# Recognition of a DeoR/GlpR regulator by a minibinder

The exposed edge of a β-strand offers backbone hydrogen bonds to a partner that lines up with it, while the nonpolar side chains nearby call for a complementary shape. This site, on a DeoR/GlpR family DNA-binding transcription regulator from Gammaproteobacteria, posed both problems to a 74-residue minibinder, and added a rim of charged groups.

Target sequence: TVMAVASFLQGPLTVITTSLDIAHTFSAREDIELILLGGKWDQKQRLFAGGATLSLLSRYRADIAILGACALHSSLGLSAGTEADAEVKRAMLAASQTHWIVADHLKVNRCEPYLVCGLDEIHLLY

Starting binder: SEEEIEEIKERAKEFAKALQEYREKNPDGSLTLIVDPLFVDDDEDADDEDEKYRIILAKYFLKILLELILEEQQ

Modelled complex:
């Protein structure tokens, strides 16, 4: 039908992630191009990090970065509990045009030692 | 809890709508996302069960979001 043709013409979805758990979730869909950026595994954060991961991030451009919030403060913005997490989040923001943040209300009005970005760089907050 | 799951479904629907509107702005209809773990807890006092629960919620949110996006591609 016309709707099916329009949907077919929309083009593909590509997902880039440093998280093994997110990659596993999207790996179930054959219609998604999945790019997992490996590096040094961080068991506490459950993601790949380190200089190799940051270098790989610099090779990609994305339309939207969807980031989880470790700490979100109404005047300080988004922050993270480790330098490695903050570096990765900053690289993801630098590689993308639009920045969407997902935050649990329990994370609001908290501040962690490593700043990621100010509120003016957040384009959609959930 | 069931109430948290329903809230996550509603948030996923809002995300899917926003993503679809963004995709419609692209000339070729393509969409490239960078996705980070959506619920991360660095609090060392956090219970292991709380962390597992938050991870499960994040995976559930992503599954719902993906299903909504792919249904639009049919």
């Amino acid at each position: 039908t016309v709707m099916a043709v329009a949907s077919f013409l929309q083009g593909p979805l590509t997902v880039i992630t440093t998280s093994l758990d997110i990659a596993h979730t999207f790996s179930a869909r054959e219609d998604i191009e999945l790019i997992l950026l490996g590096g040094k595994w961080d068991q506490k954060q459950r993601l790949f990090a380190g200089g190799a991961t940051l270098s790989l991030l610099s090779r990609y451009r994305a339309d939207i970065a969807i980031l989880g919030a470790c700490a979100l403060h109404s005047s300080l913005g988004l922050s993270a509990g480790t330098e490695a997490d903050a570096e990765v989040k900053r690289a993801m923001l630098a590689a993308s045009q639009t920045h969407w943040i997902v935050a649990d209300h329990l994370k609001v009005n908290r501040c962690e030692p490593y700043l990621v970005c100010g509120l003016d760089e957040i384009h959609l907050l959930y | 809890s069931e109430e948290e799951i329903e809230e996550i479904k509603e948030r996923a629907k809002e995300f899917a709508k926003a993503l679809q509107e963004y995709r419609e702005k692209n000339p070729d209809g393509s969409l490239t996302l960078i996705v980070d773990p959506l619920f991360v807890d660095d609090d060392e006092d956090a219970d292991d069960e709380d962390e597992k629960y938050r991870i499960i919620l994040a995976k559930y949110f992503l599954k719902i979001l993906l299903e909504l996006i792919l249904e639009e591609q049919q």

All structures and effects described here were computed, and none was measured by experiment.

In the starting model, binder residues L31 to V35 formed a strand between the target strands bearing T14 to I16 and I64 to I66. The binder's first helix lay against target W100 and Y126, and its second against target I22, F26 and R29. Each step mutated the running best, and mutations were carried forward only when the prediction improved.

## Step 1: F15M and D36G

When F15M and D36G were introduced into the starting design, predicted binding improved, and both were kept. In the first helix, M15 retained phenylalanine's contacts with target I66, W100 and Y126, but not V102. Just beyond the strand, G36 preserved the backbone hydrogen bond to target I66. It gave up aspartate's packing against target L67 and M92 and its salt bridge to K89, but also removed a negative charge near target D85. Relief of that repulsion may have helped, although neither mutation was tested alone.

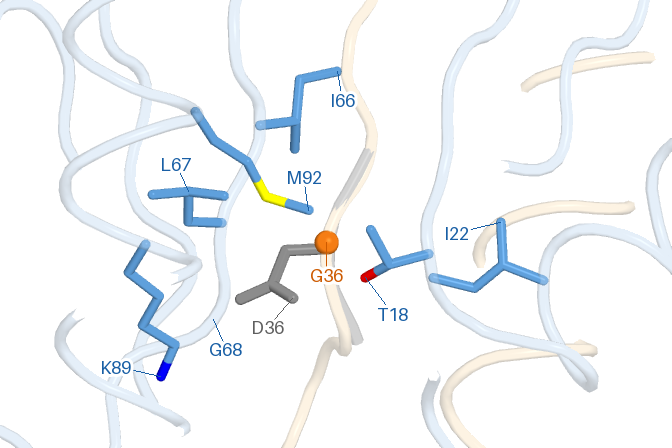
D36G beside target I66, L67, K89 and M92, with the old side chain in gray, the new in orange and target residues in blue. The close-ups each come from a single predicted structure, whose polar contacts are dashed; some don't hold up in repeat predictions, and the text doesn't count them.

## Step 2: F39Q and E72N

The binder with F39Q and E72N was a weaker predicted hit than the running best. Loop residue F39 had rested against target V102, whereas glutamine found no lasting partner, and nearby binder L38 lost touch with target I66. Position 72 made no persistent contact in either form, so the loss of aromatic packing was the likelier cause.

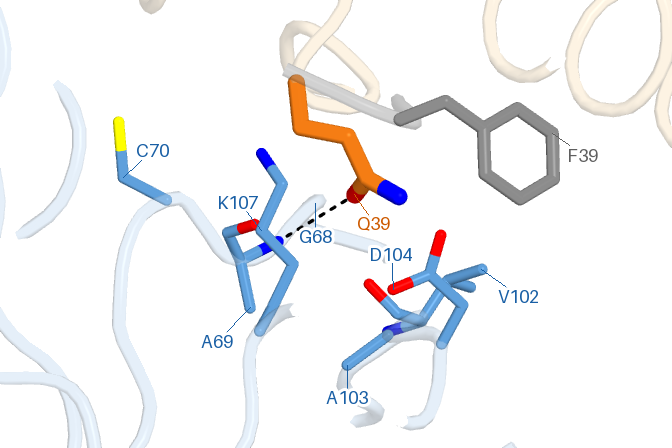
F39Q near target C70, V102 and K107.

## Step 3: L33F and V35Y

The predicted binding verdict on L33F with V35Y: greatly worsened. In the binder's strand, L33 had fitted against target L13 and I64, and V35 against target V15 and I22. The mutant could not be placed reliably on the target, so its contacts were unknown. Crowding by one or both rings was a plausible explanation.

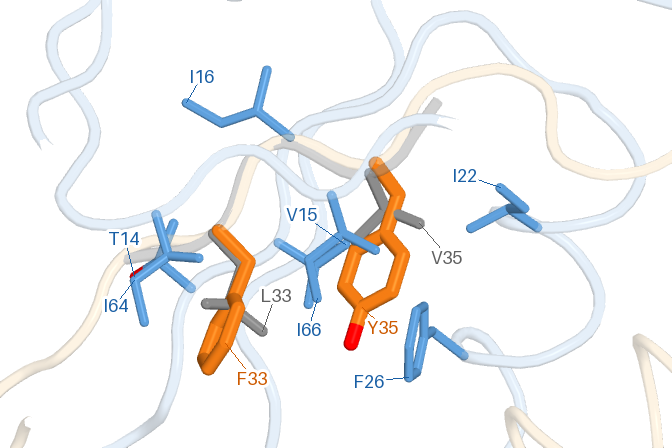
V35Y and L33F among target V15, I22, I64 and I66.

## Step 4: L70E

The change L70E left the binder's modelled hold neither tighter nor looser. Near the end of the second helix, leucine's packing against target L13, R29 and I32 gave way to a salt bridge with R29. The ion pair apparently made up for the lost nonpolar contact.

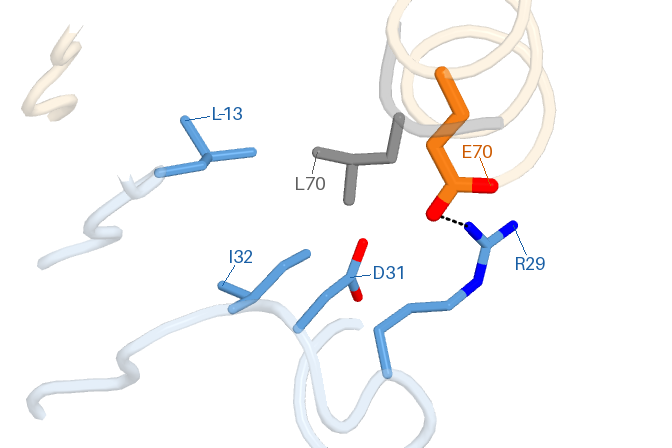
L70E beside target L13, R29 and I32.

## Step 5: A18D

When A18D entered the running best, computed binding improved, and the mutation was retained. Alanine, in the first helix, had touched only target W100. Aspartate kept that contact, reached target L124 and hydrogen-bonded to target Y126. A carboxylate is a good acceptor for a tyrosine hydroxyl, which probably explained why a charged residue suited this aromatic patch.

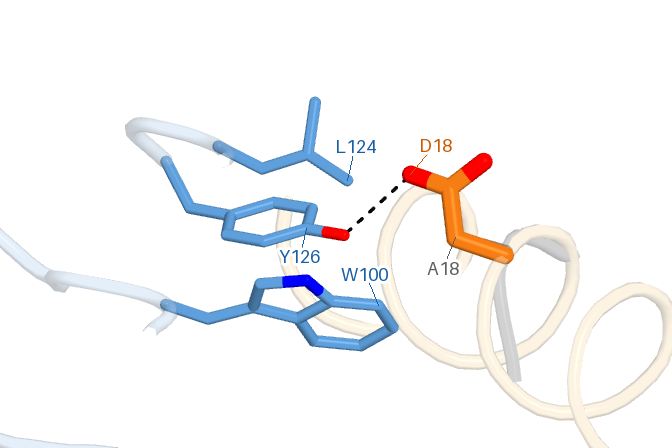
A18D with target W100, L124 and Y126.

## Step 6: L33N

The binder carrying L33N was predicted to be a weaker hit than the running best. Asparagine maintained the strand's backbone hydrogen bonds to target T14 and I16 but lost leucine's packing against target L13 and I64. This single mutation suggested that strand pairing needed the support of a nonpolar side chain, since an amide is costly to remove from water.

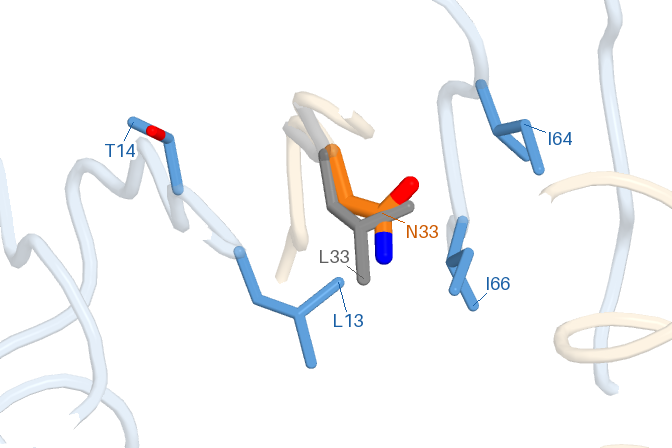
L33N near target L13, T14 and I64.

## Step 7: E44P, E51R, K59R and L66A

The computed binding verdict on E44P, E51R, K59R and L66A together: improved. All four were carried forward. Binder E44 in the loop and E51 in the second helix had only grazed the target, and their replacements made no lasting contact. Further along that helix, K59R exchanged a salt bridge with target D21 for hydrogen bonds to target H24 and T25. L66A kept contact with target F26 while withdrawing from R29 and I32. Arginine's long reach and hydrogen-bond donors may have contributed, but no one mutation could be credited.

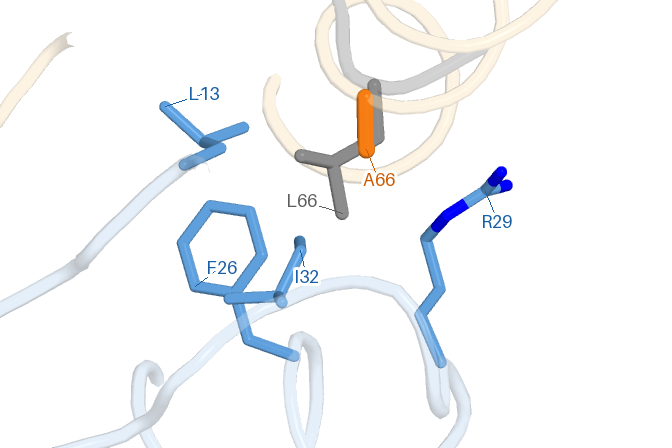
L66A beside target F26, R29 and I32.

## Step 8: M15F and I69W

The changes M15F and I69W made the predicted hold far looser. The restored F15 met the same target residues as methionine (I66, W100 and Y126), and W69 in the second helix met target L13, as isoleucine had. Elsewhere, binder Y22 gained hydrogen bonds while D28 and R59 lost theirs. Added bulk may have shifted the helices, but the contacts did not clearly explain so large a decline.

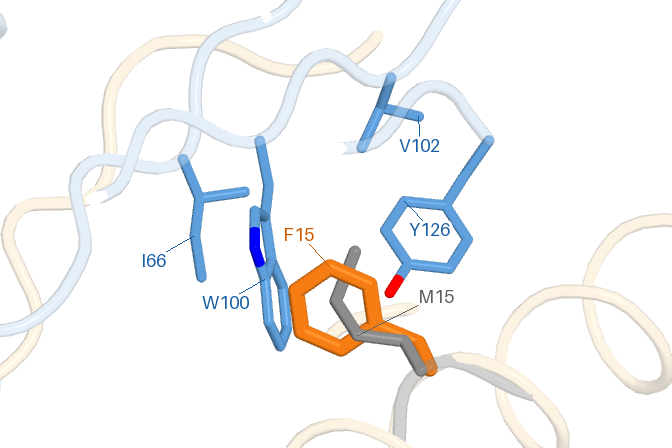
M15F among target I66, W100, V102 and Y126.

## Step 9: R11E, M15Y, L33F and I34S

When R11E, M15Y, L33F and I34S were introduced, predicted binding declined sharply, and no trustworthy arrangement of the complex emerged. In the first helix, R11 had hydrogen-bonded to the backbone of target A103 and Y126, and M15 had lain against target W100. In the strand, L33 had contacted target L13 and I64, while I34 had nestled among target I16, A62, A65 and M92. Charge reversal, extra bulk and a small polar residue in a hydrophobic site could each have done harm.

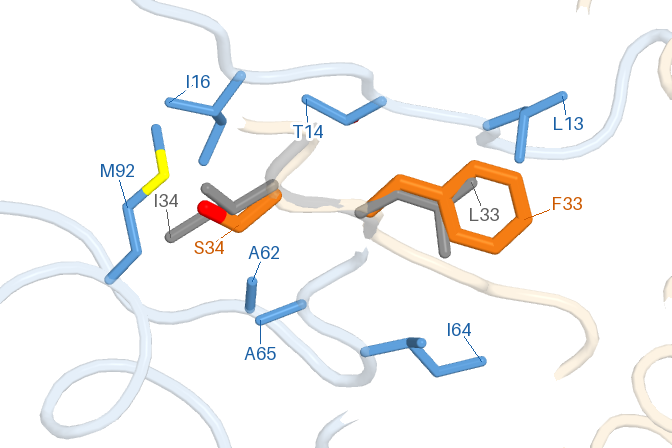
I34S and L33F with target L13, I16, I64 and M92.

## Step 10: E10A and V35I

The binder with E10A and V35I was a comparable predicted hit to the running best. Position 10, in the first helix, had no stable contact before or after. In the strand, I35 kept valine's contacts and also reached target F26 and I66. The site seemed to accept an extra methyl group without rewarding it.

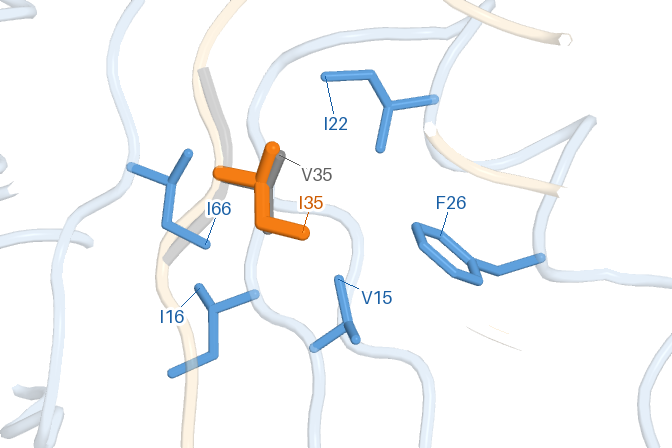
V35I among target V15, I22, F26 and I66.

## Step 11: R23K and P37N

The modelled binding verdict on R23K with P37N: steady. In the first helix, arginine had leaned on target Q10, whereas lysine merely brushed target G11. In the loop, N37 traded proline's packing against target L47 for hydrogen bonds to target S19 and the Q45 backbone, keeping its main-chain bond to target G68. The new bonds may have done little more than replace bonds to water.

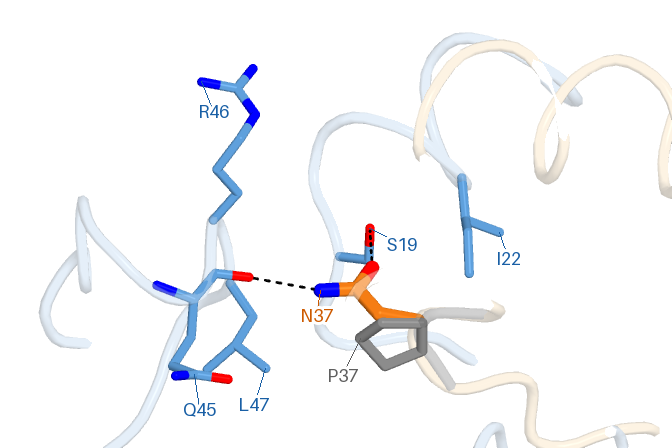
P37N near target S19, Q45 and L47.

## Step 12: L31K and R54Q

With the changes L31K and R54Q, the computed hold became much looser. At the start of the strand, K31 kept the backbone bond to target T14 but lost the one to P12, along with leucine's packing against target L13 and D63. In the second helix, R54Q removed a salt bridge to target D104. A frayed strand end, the missing ion pair or both could have been responsible.

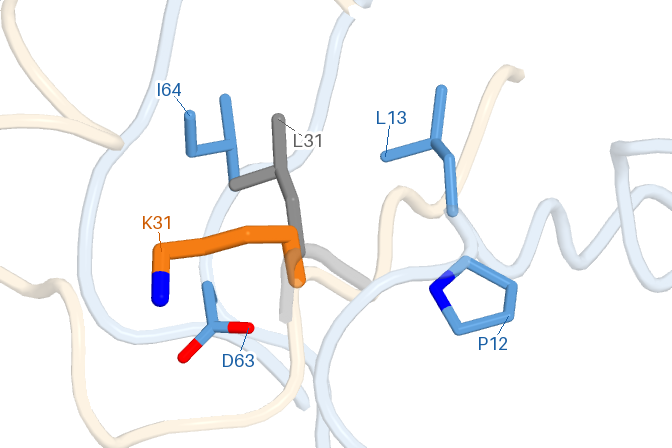
L31K beside target P12, L13 and D63.

## Step 13: V35I

When V35I alone was introduced into the running best, predicted binding held steady. Isoleucine again added contacts with target F26 and I66 and preserved the backbone bonds to target I16 and T17. Valine apparently filled this space well enough already.

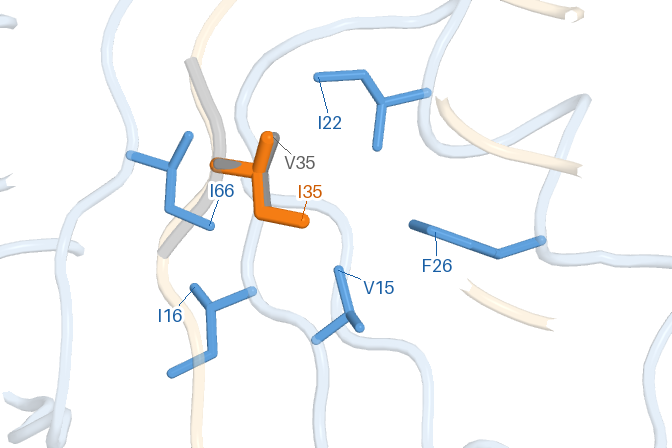
V35I with target I16, F26 and I66.

## Step 14: N26K

The binder bearing N26K was modelled as a hit on a par with the running best. In the loop before the strand, asparagine had scarcely reached target D63, and lysine formed a salt bridge with it. Binder E71 meanwhile lost its salt bridge to target R29, which may have offset any gain.

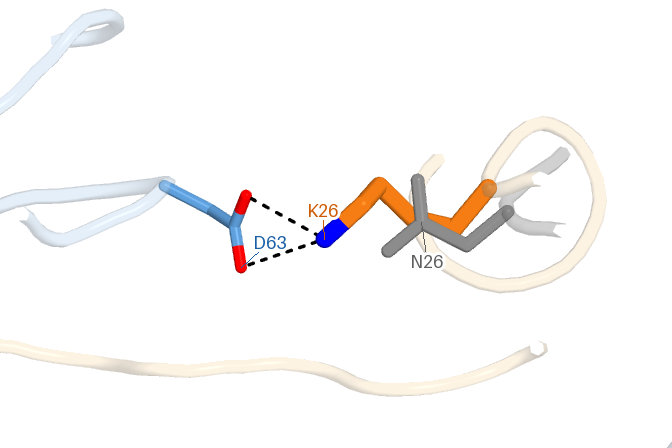
N26K beside target D63.

## Step 15: R11M and A58Q

The predicted binding verdict on R11M with A58Q: improved. Both joined the running best. M11 replaced arginine's hydrogen bonds to the target backbone with packing against target V102 and Y126, surfaces suited to a flexible nonpolar chain. In the second helix, Q58 reached target I22, where alanine had made no lasting contact. Binder G29 also gained a backbone bond to target G11. Fuller coverage of nonpolar surface was a reasonable explanation, although the share of each mutation was unresolved.

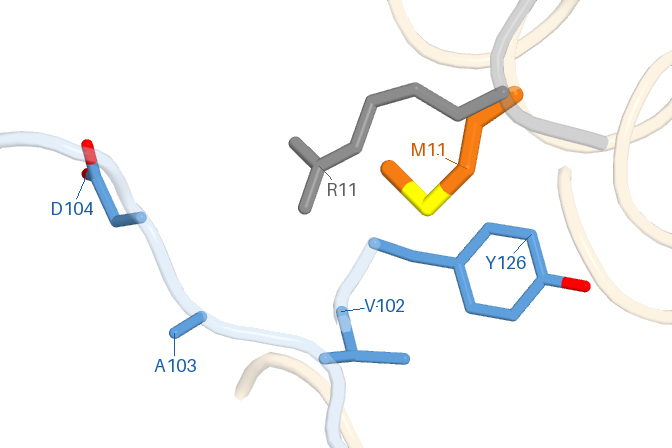
R11M near target V102, A103 and Y126.

## Step 16: V35I

The change V35I, made in the new running best, neither tightened nor loosened the predicted hold. Isoleucine added target F26 to valine's contacts, this time without I66, and the bond between binder G29 and target G11 disappeared. Once more, the extra contact brought no evident benefit.

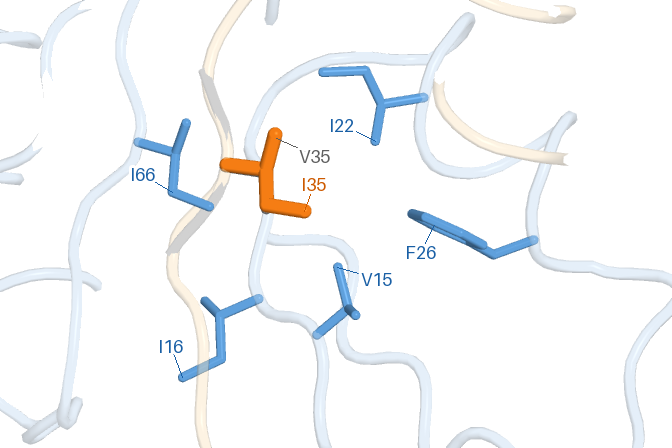
V35I beside target V15, I22 and F26.

## Step 17: Y22E and P37N

When Y22E and P37N were introduced, computed binding stayed about level. In the first helix, E22 retained tyrosine's contact with target I64 and exchanged target D63 for W100. N37 again left target L47, bonding to target S19 and the backbone of Q45 and R46. The aromatic ring at position 22 appeared dispensable, at least in this pairing.

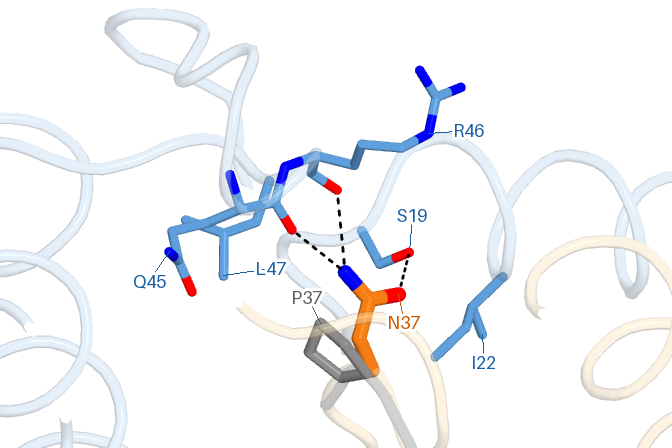
P37N with target S19, Q45, R46 and L47.

## Step 18: P37N and E67D

The binder with P37N and E67D was expected to be a similar hit to the running best. N37 repeated the hydrogen bonds of the preceding step. In the second helix, D67 formed a salt bridge with target R29, which glutamate had only skimmed. Competition from water may have limited the value of these polar additions.

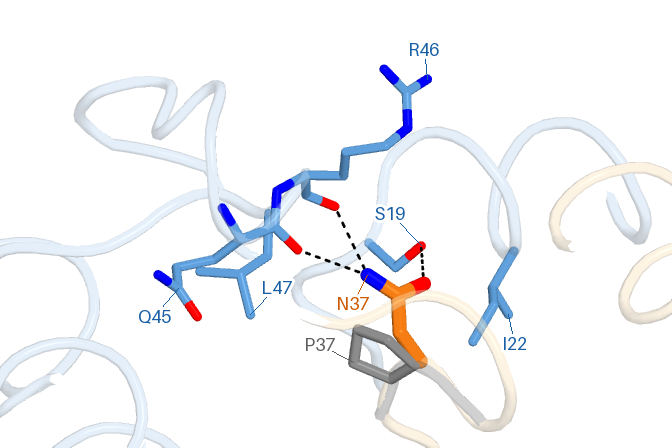
P37N beside target S19, Q45 and R46.

## Step 19: K52E

The computed binding verdict on K52E: steady. Neither lysine nor glutamate at this second-helix position engaged the target persistently, which was probably why reversing the charge mattered so little.

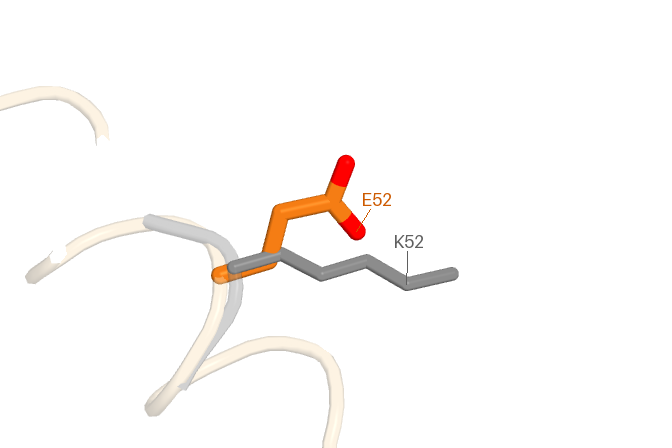
K52E, with no target residue close enough to be drawn.

## The resulting design

The best design came from step 15 and carried R11M, F15M, A18D, D36G, E44P, E51R, A58Q, K59R and L66A. Its predicted binding was far better than that of the start, and its interface was modelled with confidence.

Final binder: SEEEIEEIKEMAKEMAKDLQEYREKNPDGSLTLIVGPLFVDDDPDADDEDRKYRIILQRYFLKILAELILEEQQ

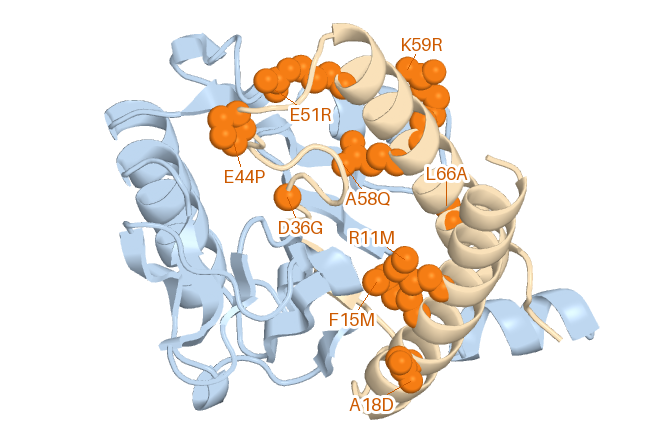
The whole final complex, with the target in pale blue, the binder in pale orange and side chains that differ from the start as orange spheres.

## What the target asked of a binder

The predictions favored a strand hydrogen-bonded to the target along both edges, with aliphatic side chains at binder positions 31, 33, 34 and 35. The clearest evidence was for leucine at 33, while valine and isoleucine served equally at 35. Variants that put aromatic, polar or charged residues at these strand positions all fared worse, though most carried more than one mutation.

Around target W100, V102 and Y126, the favored design offered methionines at binder positions 11 and 15, phenylalanine at 39 and a hydrogen-bond acceptor at 18, where aspartate gave the only gain traced to a single mutation. Glycine followed the strand at 36, and binder Q58, R59 and L62 covered the target helix bearing I22, T25 and F26. Extra salt bridges at the rim brought no net predicted gain. Overall, the predictions favored preserving the strand's close aliphatic fit and extending the contacts beside it, while avoiding bulky rings or new polar groups at its hydrophobic positions.